A tyrosine is the only strand residue in this binding site on a tautomerase family protein from Bacillota; the rest of the site is formed by loops and helices. The binder is a 71-residue minibinder with two helices joined by a short loop. All structures and outcomes here are computed, and no measured affinity supports them.

Target: MPQVKIHMSQETKTKDSLLAAEIREVLTEALGIDKKIGQVMIYRTPAECRSIHESRDNNFVFVEINMYSGRSQEMKKNLLEKICLVIEKYTGIDLSNIISCIIEIPPENYYGGA

Starting binder: NGLSLAELEAREREILRRYEKVSSEFFGKADFARGAEEFYRVRRPFAAELKELEAQLAEVRRLVAERRAQQ

Folding the sequences together gives this model.
Amino acid sequence: MPQVKIHMSQETKTKDSLLAAEIREVLTEALGIDKKIGQVMIYRTPAECRSIHESRDNNFVFVEINMYSGRSQEMKKNLLEKICLVIEKYTGIDLSNIISCIIEIPPENYYGGA
Amino acid sequence: NGLSLAELEAREREILRRYEKVSSEFFGKADFARGAEEFYRVRRPFAAELKELEAQLAEVRRLVAERRAQQ
Repeated sequence: MPQVKIHMSQETKTKDSLLAAEIREVLTEALGIDKKIGQVMIYRTPAECRSIHESRDNNFVFVEINMYSGRSQEMKKNLLEKICLVIEKYTGIDLSNIISCIIEIPPENYYGGA
Repeated sequence: NGLSLAELEAREREILRRYEKVSSEFFGKADFARGAEEFYRVRRPFAAELKELEAQLAEVRRLVAERRAQQ
């Protein structure tokens, strides 16, 4: 762990492999962890699978970041902001339409495989 | 009585710096853990220092907030 899930519109134009690679780089750098750790997955949804509140654009992006509990609020805030900036860079989507959140997982609720 | 706001803020920055350093060293190892047993085994040598720094940070932040409210 950690793990990043990026939910974007099917119509958003960007090179997903380059975005995912840069998101993973920023993840490990911001958290001060080994570059051999972490996963990034991009999920593309067609228009019929989205219901976006009228206060946002239909190209709205949201990001979920799973990690073990216990990092400082300062590190978590810095990571969240940096992730959104990378998405803006690659997609051109305004920051007001990119949100990110951290889902902290107690170690008892995580199984990393056999 | 005690430290000025500026002194408290300087203390907060130093405690946070140390906490983030120790936290990063811990998580650099713990992020390889595949479950709770391994996670807590890795945490054991860090546990006392992390707990102490968390307590110090919470206390200094409380004092900073109190001093700011007095201004």

The binder's first helix runs past target residues G70 to M75 and on to I37 and M1. Its loop meets target Y68 and G112, and its second helix covers P107 and E108. Each variant is compared with the parent, the best design so far, and every swap refers to the binder.

## D31L and R34Q

Together, D31L and R34Q are predicted to impair binding. In the parent, binder D31 forms a salt bridge with target R71 and a backbone hydrogen bond with M1, while binder R34 hydrogen-bonds to the backbone of G112 and A114. Leucine cannot keep the salt bridge, but the variant cannot be placed reliably, so neither swap can be singled out.

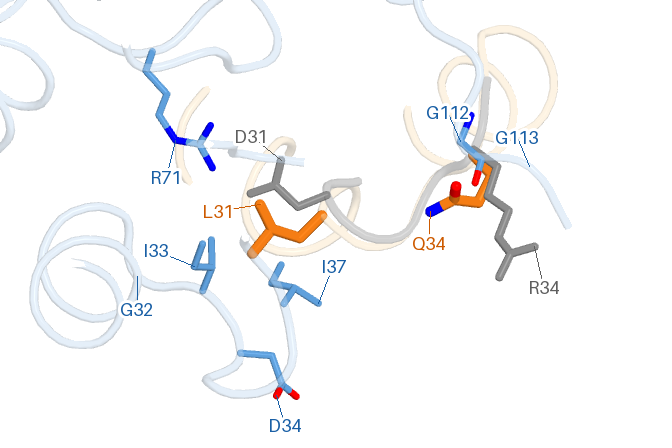
D31L and R34Q near target I37, R71 and G112, with old side chains gray, new ones orange and target residues blue. Only one of the repeated predictions is pictured each time, with dashes for its possible hydrogen bonds; some don't hold up in repeat predictions, and the text doesn't count them.

## Y19H and A36R

With Y19H and A36R, predicted binding is weaker. Binder Y19 had reached the backbone of target G70, and A36 had rested against P107 and E108. Arginine may be too large for the alanine's place, although the uncertain binding geometry leaves this untested.

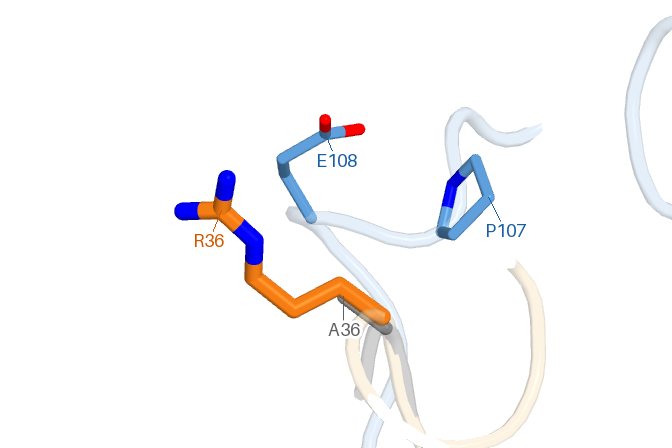
A36R beside target P107 and E108.

## G28W and F32Y

The variant carrying G28W and F32Y is predicted to bind better and becomes the parent. Where glycine only grazed the target, tryptophan lies against I33 and D34. Binder Y32 keeps the phenylalanine's contacts with target D34 and I37, and adds a hydrogen bond to D34. Either the extra buried surface or the new hydroxyl could account for the gain.

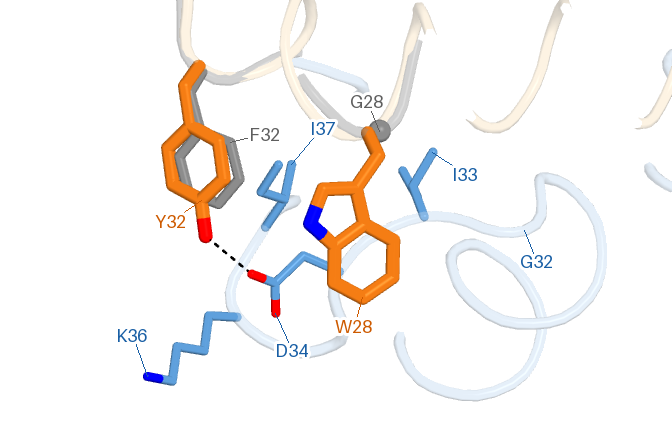
F32Y and G28W beside target I33, D34 and I37.

## W28G and F39Y

Predicted binding weakens with W28G and F39Y. Restoring glycine gives up the packing against target I33 and D34, whereas binder Y39 meets Y68 and P107 just as phenylalanine did. The lost tryptophan is the likelier cause, though it is not isolated.

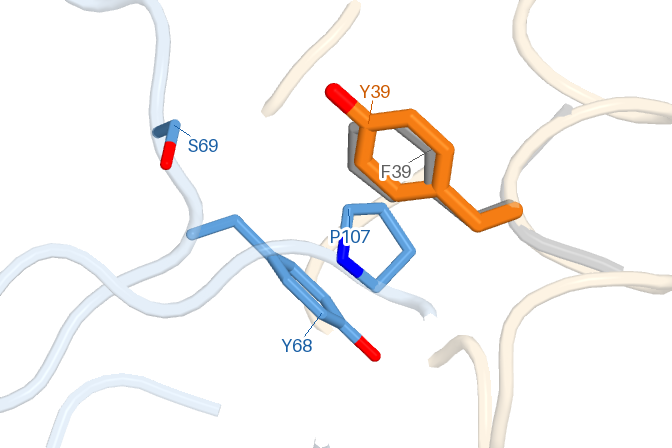
F39Y beside target Y68 and P107.

## S23D

S23D is predicted to impair binding severely. Serine and aspartate both merely brush target G70 and R71, and no salt bridge forms. Binder D31 gains contact with target I33, but binder L16 loses E74 and Y19 loses G70 and S72. A carboxylate this close to the target backbone may push that end of the helix away.

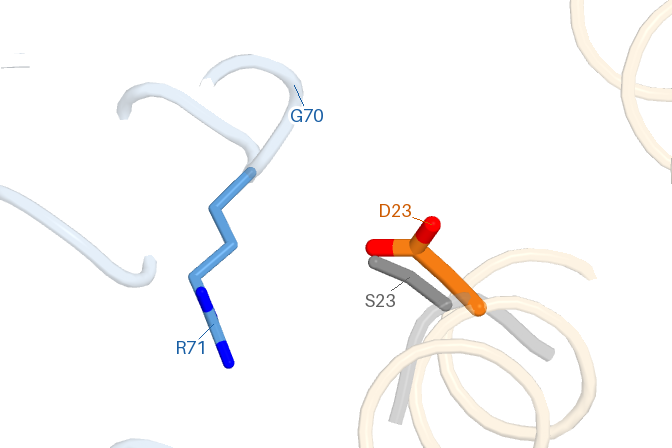
S23D near target G70 and R71.

## I15V, Y19F, F39W and A48P

Combining I15V, Y19F, F39W and A48P makes predicted binding stronger, and all four are carried forward. Binder positions 15 and 48 make no lasting contact with the target. F19 stays against target S72 but loses the hydrogen bond to G70, while W39 offers a larger ring to Y68 and P107. Elsewhere, binder S24 loses a hydrogen bond to target L31, and binder D31 leaves I37. The larger ring plausibly outweighs these losses, but the credit cannot be divided.

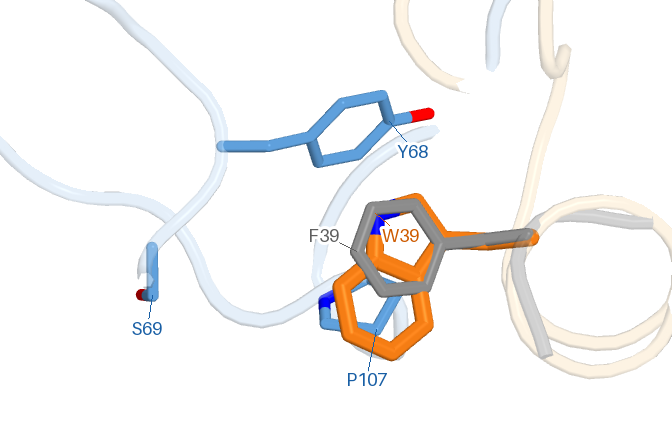
F39W beside target Y68 and P107.

## E20A and A30V

The pair E20A and A30V is predicted to bind much worse. Binder E20 hydrogen-bonds to target S72 and lies against M75, and alanine reaches neither. Position 30 only skims target Y68 with either side chain, which points tentatively to the glutamate.

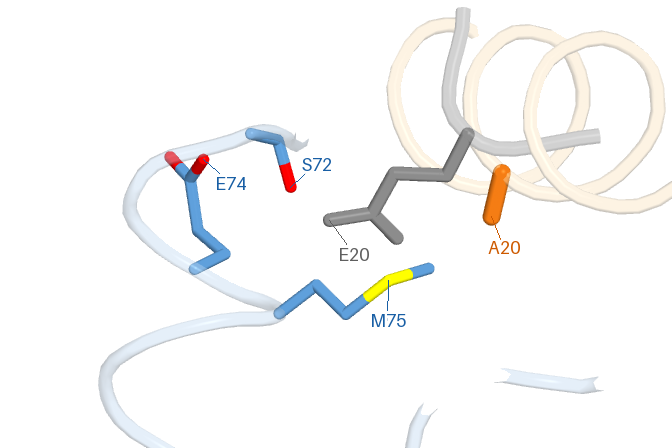
E20A near target S72, E74 and M75.

## E20K

With E20K alone, predicted binding is much weaker. Binder E20 sits near the like-charged target E74, so a positive residue might seem preferable. Yet lysine keeps only the M75 contact and loses S72, a loss not offset by binder D31 regaining I37. The hydrogen bond to S72 appears to matter more than the nearby repulsion.

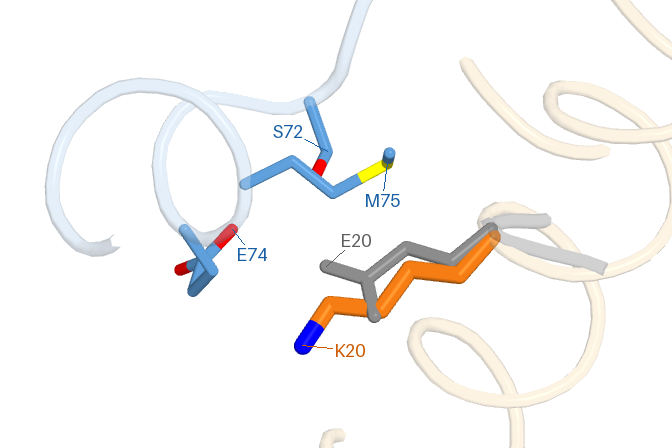
E20K near target S72, E74 and M75.

## S24T

S24T is predicted to improve binding and joins the parent. Serine hardly reaches target L31, G32 and M75, whereas threonine settles against G32. Glycine leaves its backbone exposed, and the added methyl group probably fills the gap above it.

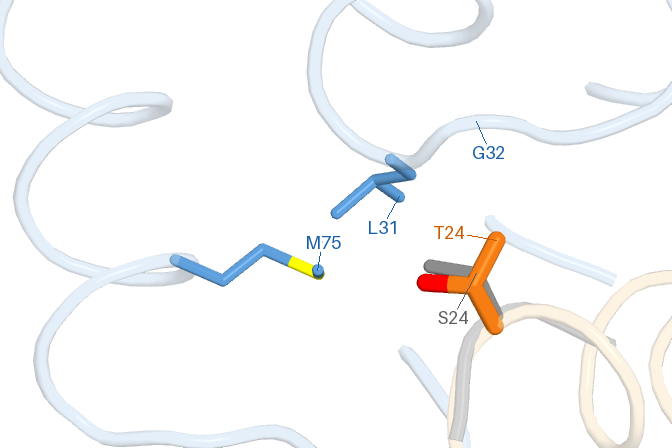
S24T beside target L31, G32 and M75.

## L16N

The L16N variant is predicted to bind worse. Leucine rests on target E74, while asparagine makes only glancing contact with E74 and S72. Despite its charge, glutamate has a nonpolar stem, which leucine probably covers better.

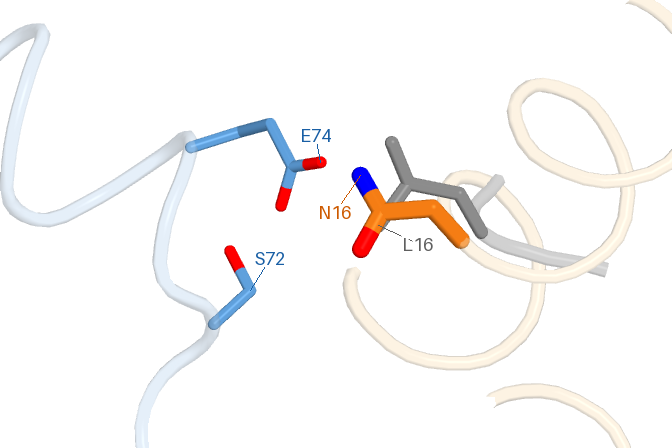
L16N near target S72 and E74.

## A33I

A33I gives weaker predicted binding. The backbone hydrogen bond from this binder loop position to target Y68 survives, but neighboring R34 loses its bond to target A114. The branched side chain may distort the loop without adding useful packing.

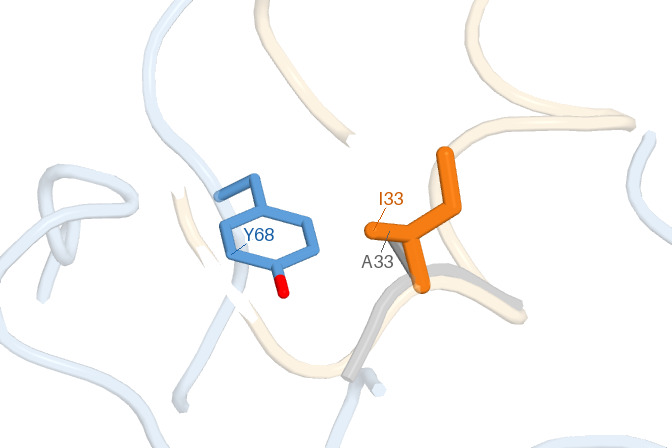
A33I beside target Y68.

## Y32F, G35A, Y40H and R61T

Taken together, Y32F, G35A, Y40H and R61T are predicted to impair binding greatly. F32 loses the hydrogen bond to target D34, and A35 retains only a faint contact with Y110. H40 still hydrogen-bonds to target E108 but no longer lies against it or P107. T61 abandons the salt bridge with target E74, and binder R34 also loses A114. With losses so widespread, no single swap can be blamed.

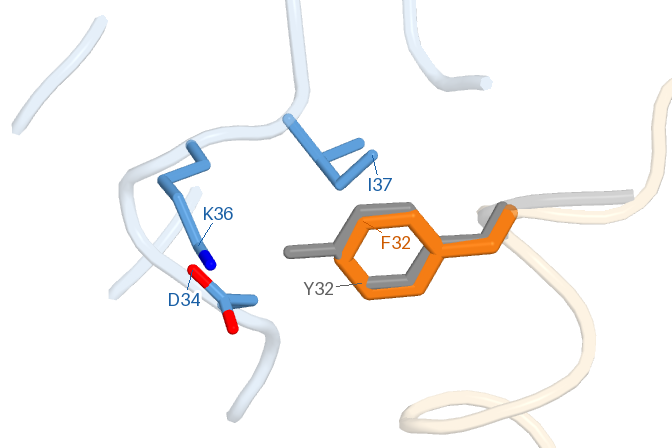
Y32F beside target D34, K36 and I37.

## L16I, E20W, A30V and D31E

Predicted binding is far weaker with L16I, E20W, A30V and D31E. These swaps alter the residues facing target E74, S72, Y68 and R71, respectively. No dependable arrangement emerges, so contacts cannot explain the result, although losing binder E20 fits the earlier variants at that position.

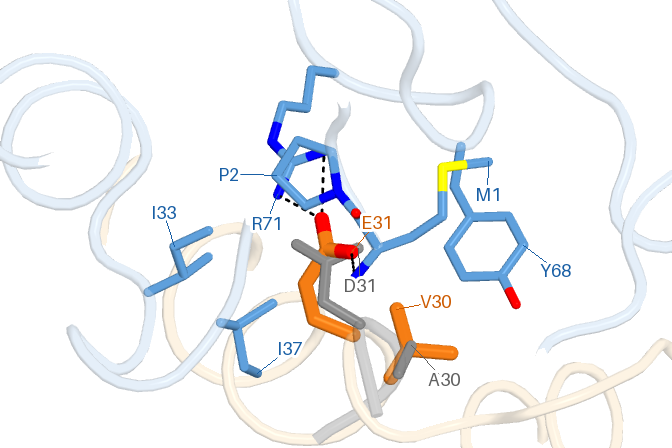
D31E and A30V near target M1, I37, Y68 and R71.

## E20R, A33Y, R34E and R61E

The variant with E20R, A33Y, R34E and R61E is predicted to bind far worse. Its placement is uncertain, so any explanation rests on chemistry. It removes the glutamate that bonds to target S72, enlarges a loop residue beside Y68, and reverses the charges facing A114 and E74.

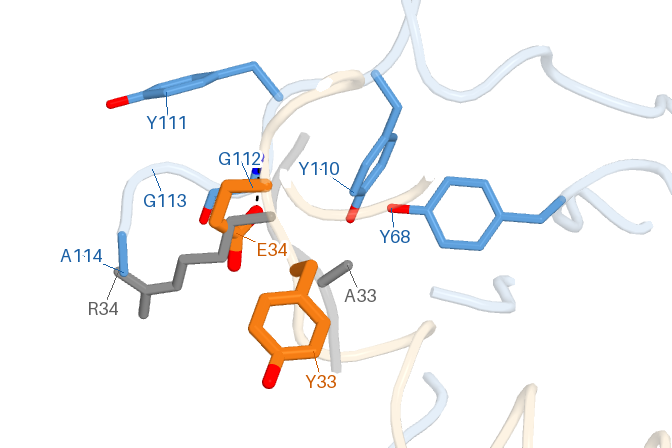
R34E and A33Y near target Y68, G112 and A114.

## L16F and F27H

L16F with F27H is predicted to impair binding. F16 keeps target E74 and adds S72, and binder A36 gains a backbone hydrogen bond to P107. However, H27 touches only target R71, where phenylalanine also covered Y68 and G70. The smaller, more polar ring is the likelier liability.

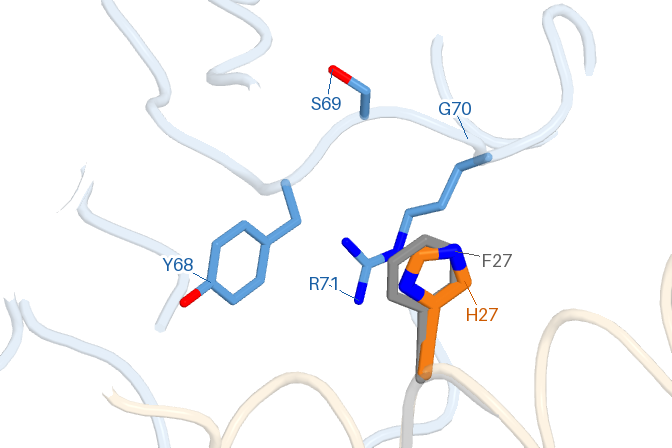
F27H beside target Y68, G70 and R71.

## W39E

After W39E, predicted binding is much weaker. Glutamate keeps target P107 but loses Y68, and binder Y40 no longer rests against P107 and E108. Binder A36 gains a backbone hydrogen bond to P107, apparently too little to compensate. A charged side chain seems poorly suited to a surface of tyrosine and proline rings.

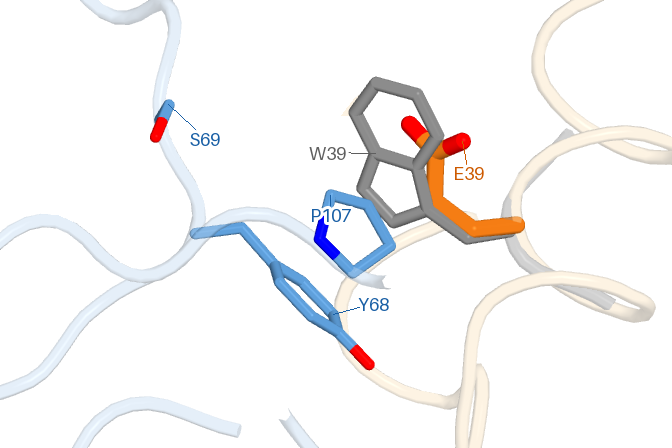
W39E beside target Y68 and P107.

## What the target favors

The best design is the S24T variant, which also carries I15V, Y19F, G28W, F32Y, F39W and A48P. Its modelled interface is confident, and it is predicted to bind far better than the starting binder.

Final binder: NGLSLAELEAREREVLRRFEKVSTEFFWKADYARGAEEWYRVRRPFAPELKELEAQLAEVRRLVAERRAQQ

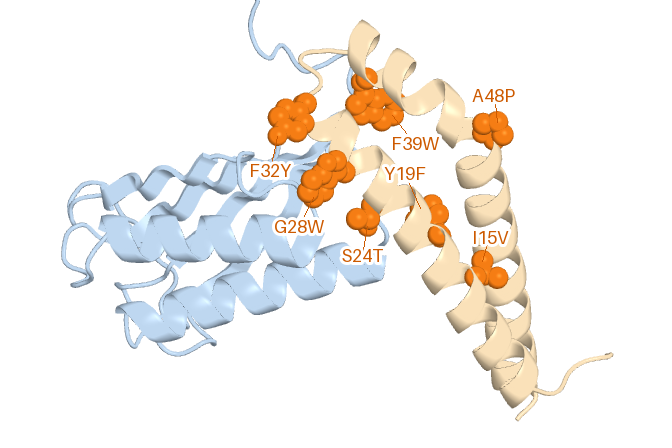
The final complex, with the target pale blue, the binder pale orange and side chains that differ from the start as orange spheres.

The predictions favor aromatic rings around target Y68 and P107, supplied by binder F27, W39 and Y40. They also favor covering target G32 to I37 with binder T24, W28 and Y32, and covering the stem of E74 with leucine at 16. Single swaps support the choices at 16, 24 and 39; the others rest on combined changes.

Among polar contacts, binder E20 bonding to target S72 has the clearest support. The salt bridges from binder D31 to target R71 and from binder R61 to E74 also appear worth keeping, as does R34 against the target's C-terminus, though none was tested alone. The predictions argue against acidic residues at binder positions 23 and 39, replacing E20, and adding bulk at loop position 33.